User: Which surface of the target, a DUF4926 domain-containing protein from Pseudomonas, does this antibody Fv cover?

Target: MALSKGDFIKLISADQAKIVLTDWINSREAAPGDIALVEEVYVGEDGQIVRLLCEYRPGFLEWRTVFYEAGLTYELLPSRADVTT

Starting Fv: VH: QVQLVQSGGEVKKPGASVKVSCKASGYNFTKYYMSWVRQAPGQGLEWMGWINPNSGETNYEQKFQGRVTMTTDTSTGTAYMELRSLTSDDTAVYYCARHIKQSPGIPRPLAMLVWGQGTTVTVSS VL: DIQLTQSPDSLAVSLGERATINCKSSQSLFDKKLGQNMLAWYQQKPGQPPKLLIYWASNRISGVPDRFSGSGSGTDFTLTISSLQAEDVAVYYCQQTFSTTLTFGGGTKVDIK

Computed backbone of the complex, before any changes:
């Protein structure tokens, strides 16, 4: 099932070879257990690309990474009204 | 804490060379492209070139081909830019800038996210 | 090389009003492989290094206020400051990342009217 803008996920795996970019100043990589909002979805020639807005601290979405969606496995989470960006 | 700290300002005579250093800290130095950008007094930004610290590969703007050498020392996490055969037109502030982390499948650096404080180079007779 | 032409060279905008800065490229910056326009915007205040605001034409860097927005595609791009604040007085530069040789626009100075 394809991700959509606004989906809230918990990462199970992230294939680092499927990163497009990471726009965060610190050298953090997406890892199993990371909580993320799908902030944008793009369609490129090599498939769907998702911009993830990820937690650094619990409840605070603070950093971004962009993946080919095919490089991710995840659990869809319920929407969270309390999430602070 | 990610930062880029550049060497101090320099005064040079025409025909000399200058070598500016950029000490990186707080991140994995070899994972990010580094660019050098200069800005003459009252002028806009001018990209000079980039280096990939992992491979040593460089790409210079045509204007600087043959006059510029960009290198890195991965053991200290330091980038260097040497500009030779200086003229008064080379008077500028020189910045190092680290690019956004990118996939190996993107064959070029993306935007520049982390900047050094700048090094003023003055070329006068 | 890809040339970027910014307009206007300078503008003065009242506090709280909209500022609009244009960047025109000599060729399309749309990358079909990524489905993205390879254009970035920077802010530079006097005596400071540039600060990246936006990449891929419209993607704000974390910590950049949402009054900054980027738009456009192909050859024509716009940076909009929806409600100018005193701290937004700066020179703004566009930059293309479509080519392996990067280029900046000439800059647009934004002042308070």
């Amino acid at each position: 099932m394809a991700l959509s803008k606004g989906d809230f996920i918990k990462l199970i795996s992230a294939d680092q070879a499927k990163i497009v970019l990471t726009d965060w100043i610190n050298s953090r990589e997406a890892a199993p257990g990371d909580i993320a909002l799908v902030e944008e979805v793009y369609v490129g020639e090599d498939g769907q690309i998702v911009r993830l807005l990820c937690e650094y601290r619990p409840g605070f979405l603070e950093w971004r990474t962009v993946f080919y969606e095919a490089g991710l496995t995840y659990e869809l989470l319920p929407s969270r009204a309390d999430v602070t960006t | 804490q990610v930062q880029l700290v550049q060497s101090g300002g320099e005064v040079k005579k025409p025909g000399a060379s200058v070598k500016v250093s950029c000490k990186a800290s707080g991140y994995n130095f070899t994972k990010y492209y580094m660019s050098w950008v200069r800005q003459a007094p009252g002028q806009g930004l001018e990209w000079m070139g980039w280096i990939n610290p992992n491979s040593g590969e460089t790409n210079y703007e045509q204007k600087f081909q043959g006059r510029v050498t960009m290198t890195t020392d991965t053991s200290t996490g330091t980038a260097y830019m040497e500009l030779r055969s200086l003229t008064s037109d080379d008077t500028a502030v020189y910045y190092c800038a680290r690019h956004i982390k990118q996939s190996p499948g993107i064959p070029r650096p993306l935007a520049m996210l982390v900047w050094g404080q700048g090094t003023t180079v003055t070329v006068s007779s | 090389d890809i040339q970027l032409t910014q307009s206007p060279d300078s503008l003065a905008v009242s506090l709280g009003e909209r500022a609009t800065i244009n960047c025109k490229s000599s060729q399309s910056l749309f990358d079909k492989k990524l489905g993205q326009n390879m254009l970035a915007w920077y802010q530079q205040k006097p005596g400071q290094p540039p600060k990246l605001l936006i990449y891929w034409a419209s993607n704000r860097i974390s910590g950049v206020p949402d009054r900054f927005s980027g738009s456009g595609s192909g050859t024509d791009f716009t940076l909009t400051i929806s409600s100018l604040q005193a701290e937004d007085v700066a020179v703004y530069y566009c930059q293309q990342t479509f080519s392996t040789t990067l280029t900046f626009g000439g800059g647009t100075k934004v002042d308070i009217k």

Expert: Heavy CDR3 lies along the target's Val20 to Thr22 strand and reaches Asp23, Ile25 and Glu29. The light chain shares that strand and extends to the target's Tyr42, Arg51, Arg64 and the acidic loop at Glu45 and Asp46. Numbering is sequential along each chain. All structures and outcomes here come from computation rather than measurement.

User: Is the candidate with light Y55K and light I61R better than the start, worse, or tied?

Expert: Far worse, by prediction, so the start remains the running best. Light Tyr55 rests against the target's Leu21 and Asp23 and hydrogen-bonds to Asp23, which light Ile61 only grazes. The mutant cannot be placed reliably on the target, so its contacts are unknown, and neither mutation can be blamed alone.

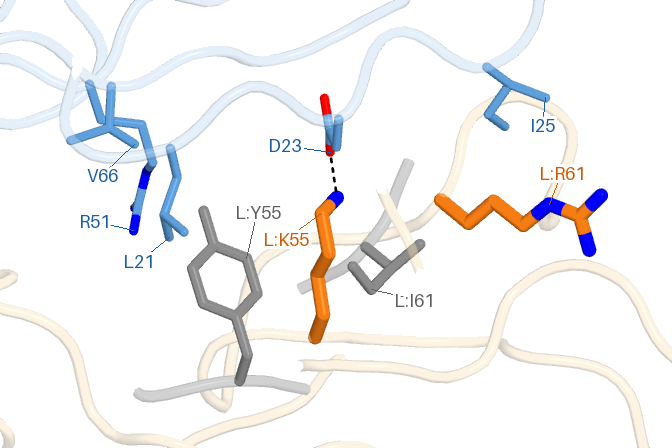
Light Y55K and I61R, with old side chains gray, new ones orange, and target residues including Leu21, Asp23 and Arg51 blue. Only one of the repeated predictions is pictured each time, with dashes for its possible hydrogen bonds; the text follows the consensus of the predictions, so the two can differ.

User: Does heavy S103G with light N59I lose or gain affinity?

Expert: It gains a great deal of predicted affinity and becomes the running best. Heavy Gly103 loses serine's hydrogen bond to the target's Ile19 backbone but keeps the backbone pairing with Val20. Light Ile59 trades hydrogen bonds to target Tyr42 and Arg51 for packing that spans Arg51 and Arg64. Nearby, heavy Pro104 now meets target Ala17. Glycine may let the loop settle, and isoleucine may suit the arginines' aliphatic stems, but their contributions cannot be separated.

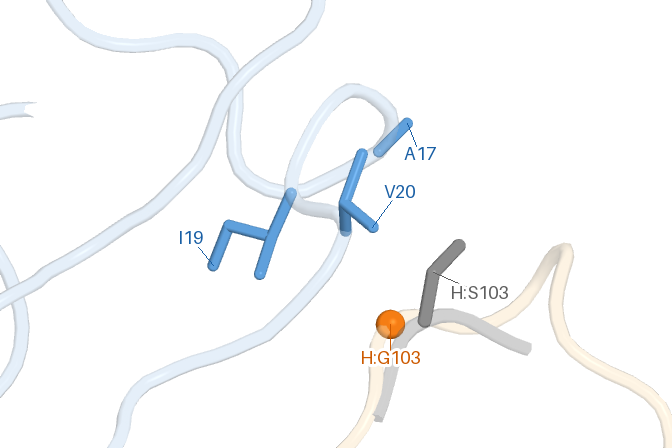
Heavy S103G beside target Ala17, Ile19 and Val20.

User: Does light R60T damage the interface?

Expert: No, binding is expected to hold, and the running best keeps arginine. Either residue hydrogen-bonds to target Arg64 through its own backbone, which probably makes the side chain matter little.

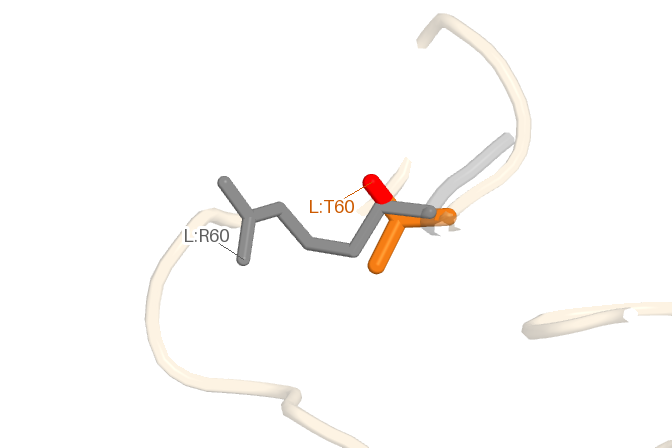
Light R60T, with no target residue near enough to draw.

User: Does heavy G103M reduce affinity?

Expert: Yes, modelled affinity decreases. Methionine keeps the backbone bond to target Val20 and adds packing against Ile19 and Tyr68, but heavy Pro104 leaves target Ala17. Fitting a large side chain may shift the loop at a cost the added contacts cannot repay.

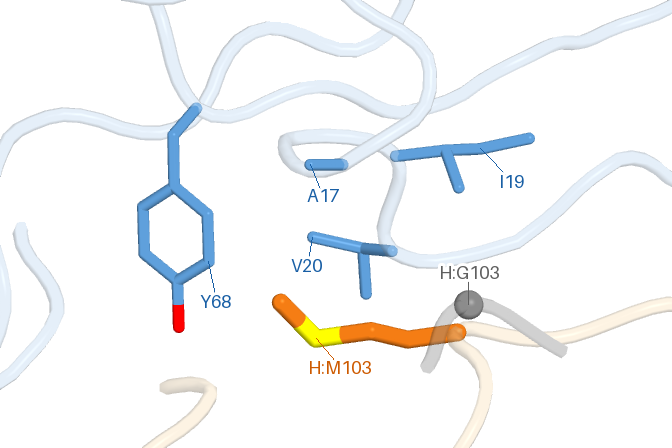
Heavy G103M among target Ala17, Ile19, Val20 and Tyr68.

User: Does heavy G103P improve affinity?

Expert: No, predicted affinity drops sharply. No dependable bound structure emerges, so the reason is an inference: proline restricts the backbone and lacks an amide hydrogen, either of which could spoil the pairing glycine makes with target Val20.

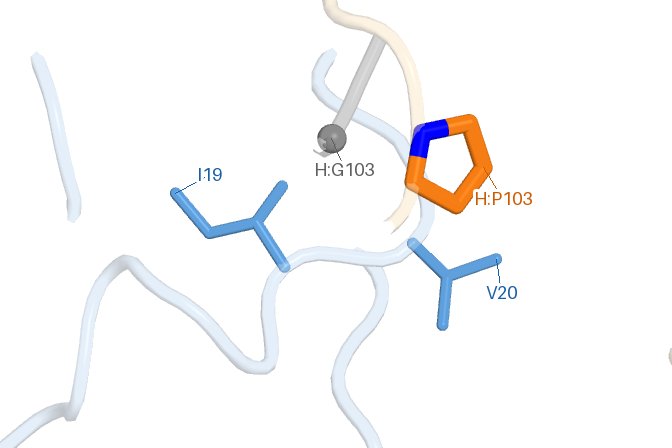
Heavy G103P with target Ile19 and Val20.

User: How would you tag light Y55V: better, worse or tie?

Expert: Worse, by a large computed margin. Valine makes no consistent contact where tyrosine meets target Leu21 and Asp23. Heavy Ile100 also comes off target Leu21, and light Ile59 off target Arg64. Valine seems too short to fill this site, and it has no hydroxyl to offer.

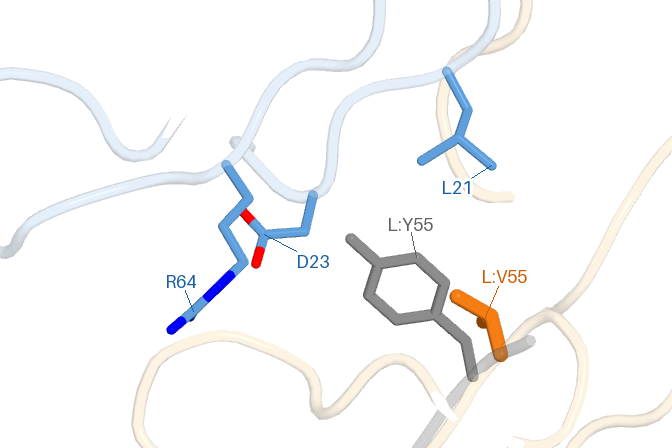
Light Y55V near target Leu21, Asp23 and Arg64.

User: Against the running best, does heavy V114F gain or lose affinity?

Expert: It loses affinity in the prediction. Phenylalanine touches target Ile25 as valine does, but neighbouring heavy Leu113 no longer reaches that residue. The larger ring may crowd out its neighbour.

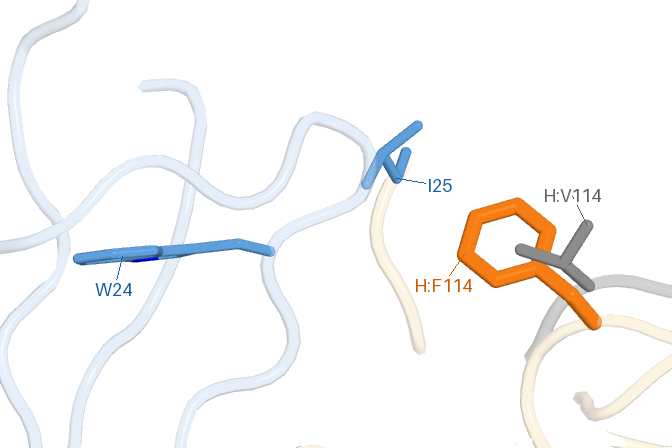
Heavy V114F beside target Trp24 and Ile25.

User: Would light Y55F harm the interface?

Expert: Yes, binding is predicted to suffer. The ring stays on target Leu21 and picks up Trp24, but loses both its packing and its hydrogen bond with Asp23. Light Ile59 also slips off target Arg64. Only a hydroxyl is removed, which suggests that its bond to the carboxylate matters.

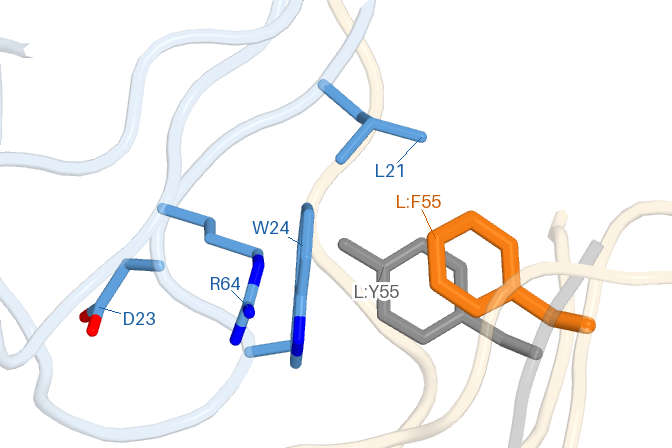
Light Y55F with target Leu21, Asp23, Trp24 and Arg64.

User: Does light I59L lower affinity?

Expert: No, computed affinity seems steady, and isoleucine stays. Leucine lies against target Tyr42 and Arg51 instead of Arg51 and Arg64. Elsewhere, light Ser62 regains a hydrogen bond to target Arg64, while heavy Tyr32 leaves target Ser27 and heavy Leu113 leaves target Ile25. Such gains and losses may roughly cancel.

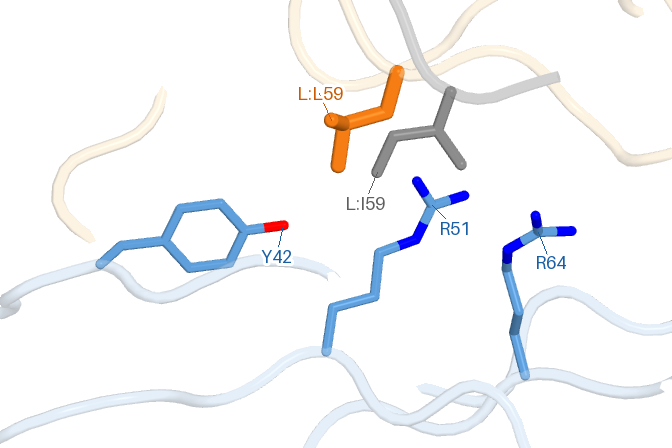
Light I59L among target Tyr42, Arg51 and Arg64.

User: Does heavy L110F raise affinity?

Expert: Yes, predicted affinity improves, making this candidate the running best. Leucine touches only Leu21 on the target, whereas phenylalanine covers Val20 as well. Light Leu34 also closes on target Val20, and light Lys32 on target Glu45. The broader ring probably buries more of this hydrophobic patch.

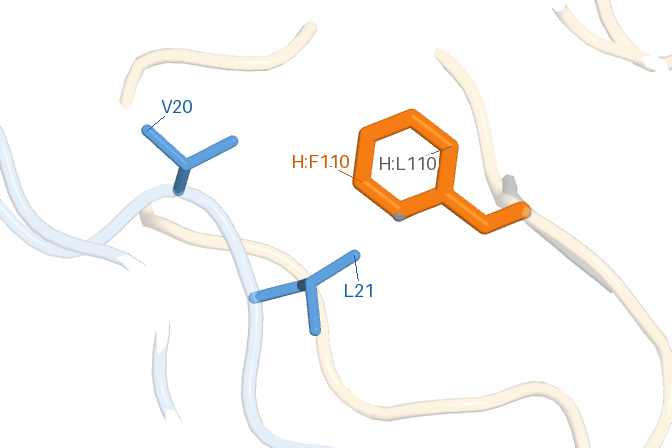
Heavy L110F beside target Val20 and Leu21.

User: With heavy Phe110 in place, is light Y55F better, worse or a tie?

Expert: Much worse, as modelled. This time phenylalanine keeps the packing against target Leu21 and Asp23, and only the hydrogen bond to Asp23 disappears. That points more directly to the hydroxyl, perhaps because covering a carboxylate without giving it a partner is costly.

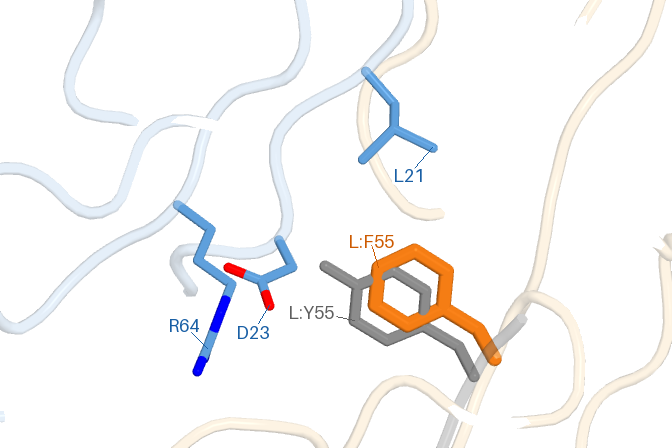
Light Y55F near target Leu21, Asp23 and Arg64.

User: On this same running best, does heavy G103M lose or gain affinity?

Expert: It loses predicted affinity heavily. Methionine keeps the backbone bond to target Val20 and touches Ala17, Ile19 and Tyr68, yet heavy Pro104 again parts from target Ala17. The loop shape that glycine permits seems worth more than extra side-chain contact.

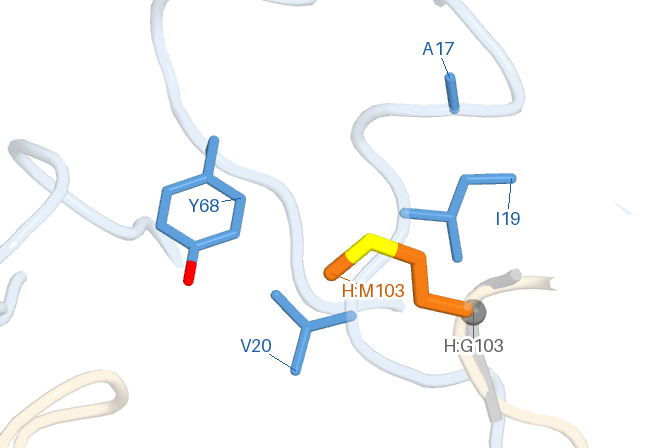
Heavy G103M with target Ala17, Ile19, Val20 and Tyr68.

User: Is heavy I100G damaging to the interface?

Expert: Yes, binding is expected to suffer badly. Isoleucine presses against target Leu21, while glycine merely brushes Thr22. Heavy Tyr32 also loses its hydrogen bond to target Ser27, and heavy Leu113 its contact with target Ile25. Removing the side chain probably leaves a gap and loosens the loop.

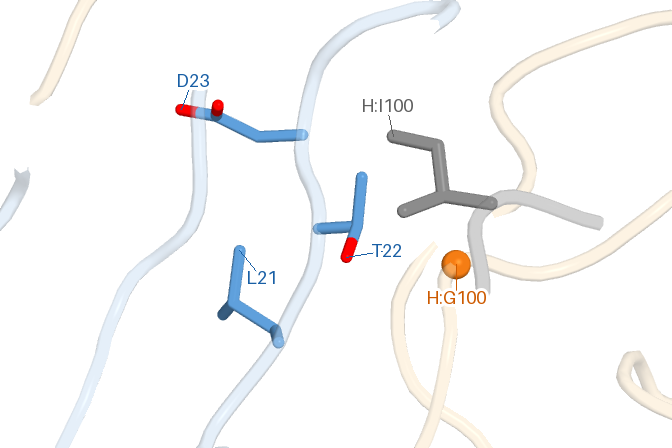
Heavy I100G beside target Leu21, Thr22 and Asp23.

User: Does light W56L reduce affinity?

Expert: No, modelled affinity stays about level, and tryptophan is kept. Tryptophan covers target Val20, Leu21 and Val66, whereas leucine hardly reaches Leu21. Heavy Ile106 moves onto target Val20 and may compensate, but the contacts do not fully explain the tie.

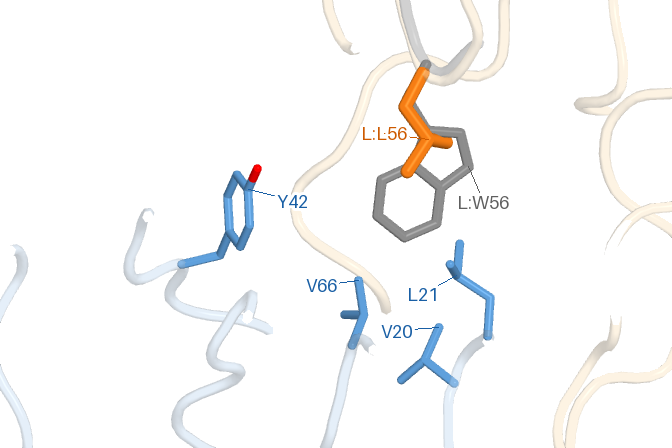
Light W56L among target Val20, Leu21, Tyr42 and Val66.

User: Does light G35A improve affinity?

Expert: Yes, computed affinity improves, and the mutation is carried forward. Glycine skims target Tyr42, and alanine extends that faint contact to Val43 and Gly44. Light Lys32 also gains a backbone hydrogen bond with target Glu45. With so little direct contact, alanine may act by steadying light CDR1 against the acidic loop.

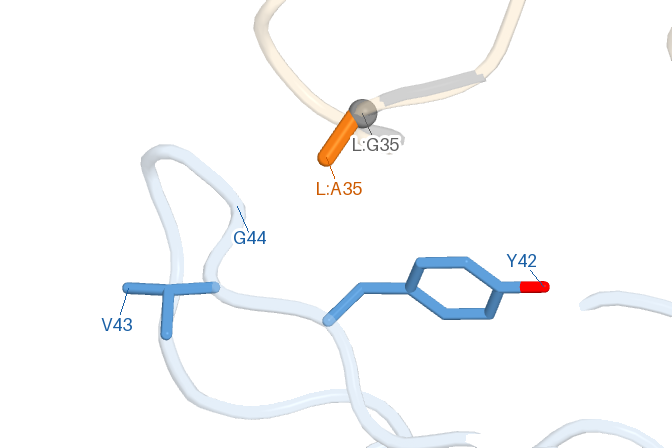
Light G35A near target Tyr42, Val43 and Gly44.

User: Which design is best overall?

Expert: The one carrying heavy S103G and L110F with light N59I and G35A. It is predicted to bind far better than the start, and its interface is modelled with confidence.

Final Fv: VH: QVQLVQSGGEVKKPGASVKVSCKASGYNFTKYYMSWVRQAPGQGLEWMGWINPNSGETNYEQKFQGRVTMTTDTSTGTAYMELRSLTSDDTAVYYCARHIKQGPGIPRPFAMLVWGQGTTVTVSS VL: DIQLTQSPDSLAVSLGERATINCKSSQSLFDKKLAQNMLAWYQQKPGQPPKLLIYWASIRISGVPDRFSGSGSGTDFTLTISSLQAEDVAVYYCQQTFSTTLTFGGGTKVDIK

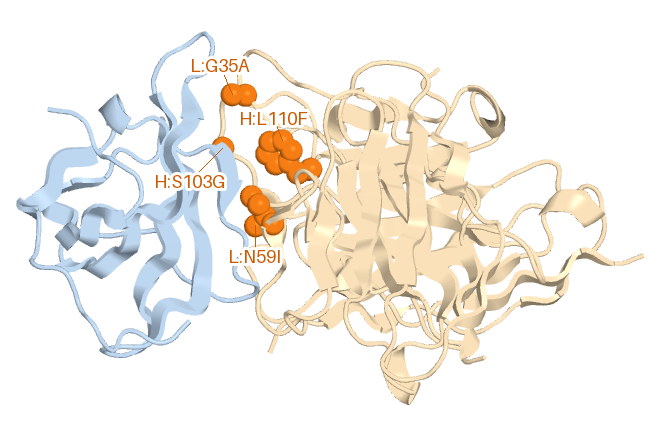
The final complex, with the target pale blue, the binder pale orange, and side chains that differ from the start as orange spheres.

User: What does this target want from a binder?

Expert: The predictions favor hydrophobic cover over the target's Val20 and Leu21 patch, from heavy Ile100 and an aromatic ring at heavy 110, together with light Tyr55 hydrogen-bonding to target Asp23. They favor heavy CDR3 pairing backbone to backbone with that strand through its Lys101 and Gly103.

Around this core, the favored design has a branched aliphatic residue at light 59 against target Arg51, a compact heavy Val114 beside target Ile25, and alanine at light 35. Salt bridges join heavy Lys101 to target Glu29 and light Lys33 to target Asp46, though no candidate tests them. Leucine at light 56 and threonine at light 60 appear tolerated.

The predictions argue against methionine or proline at heavy 103, phenylalanine at heavy 114, stripping the side chain from heavy 100, and replacing light Tyr55, even with phenylalanine.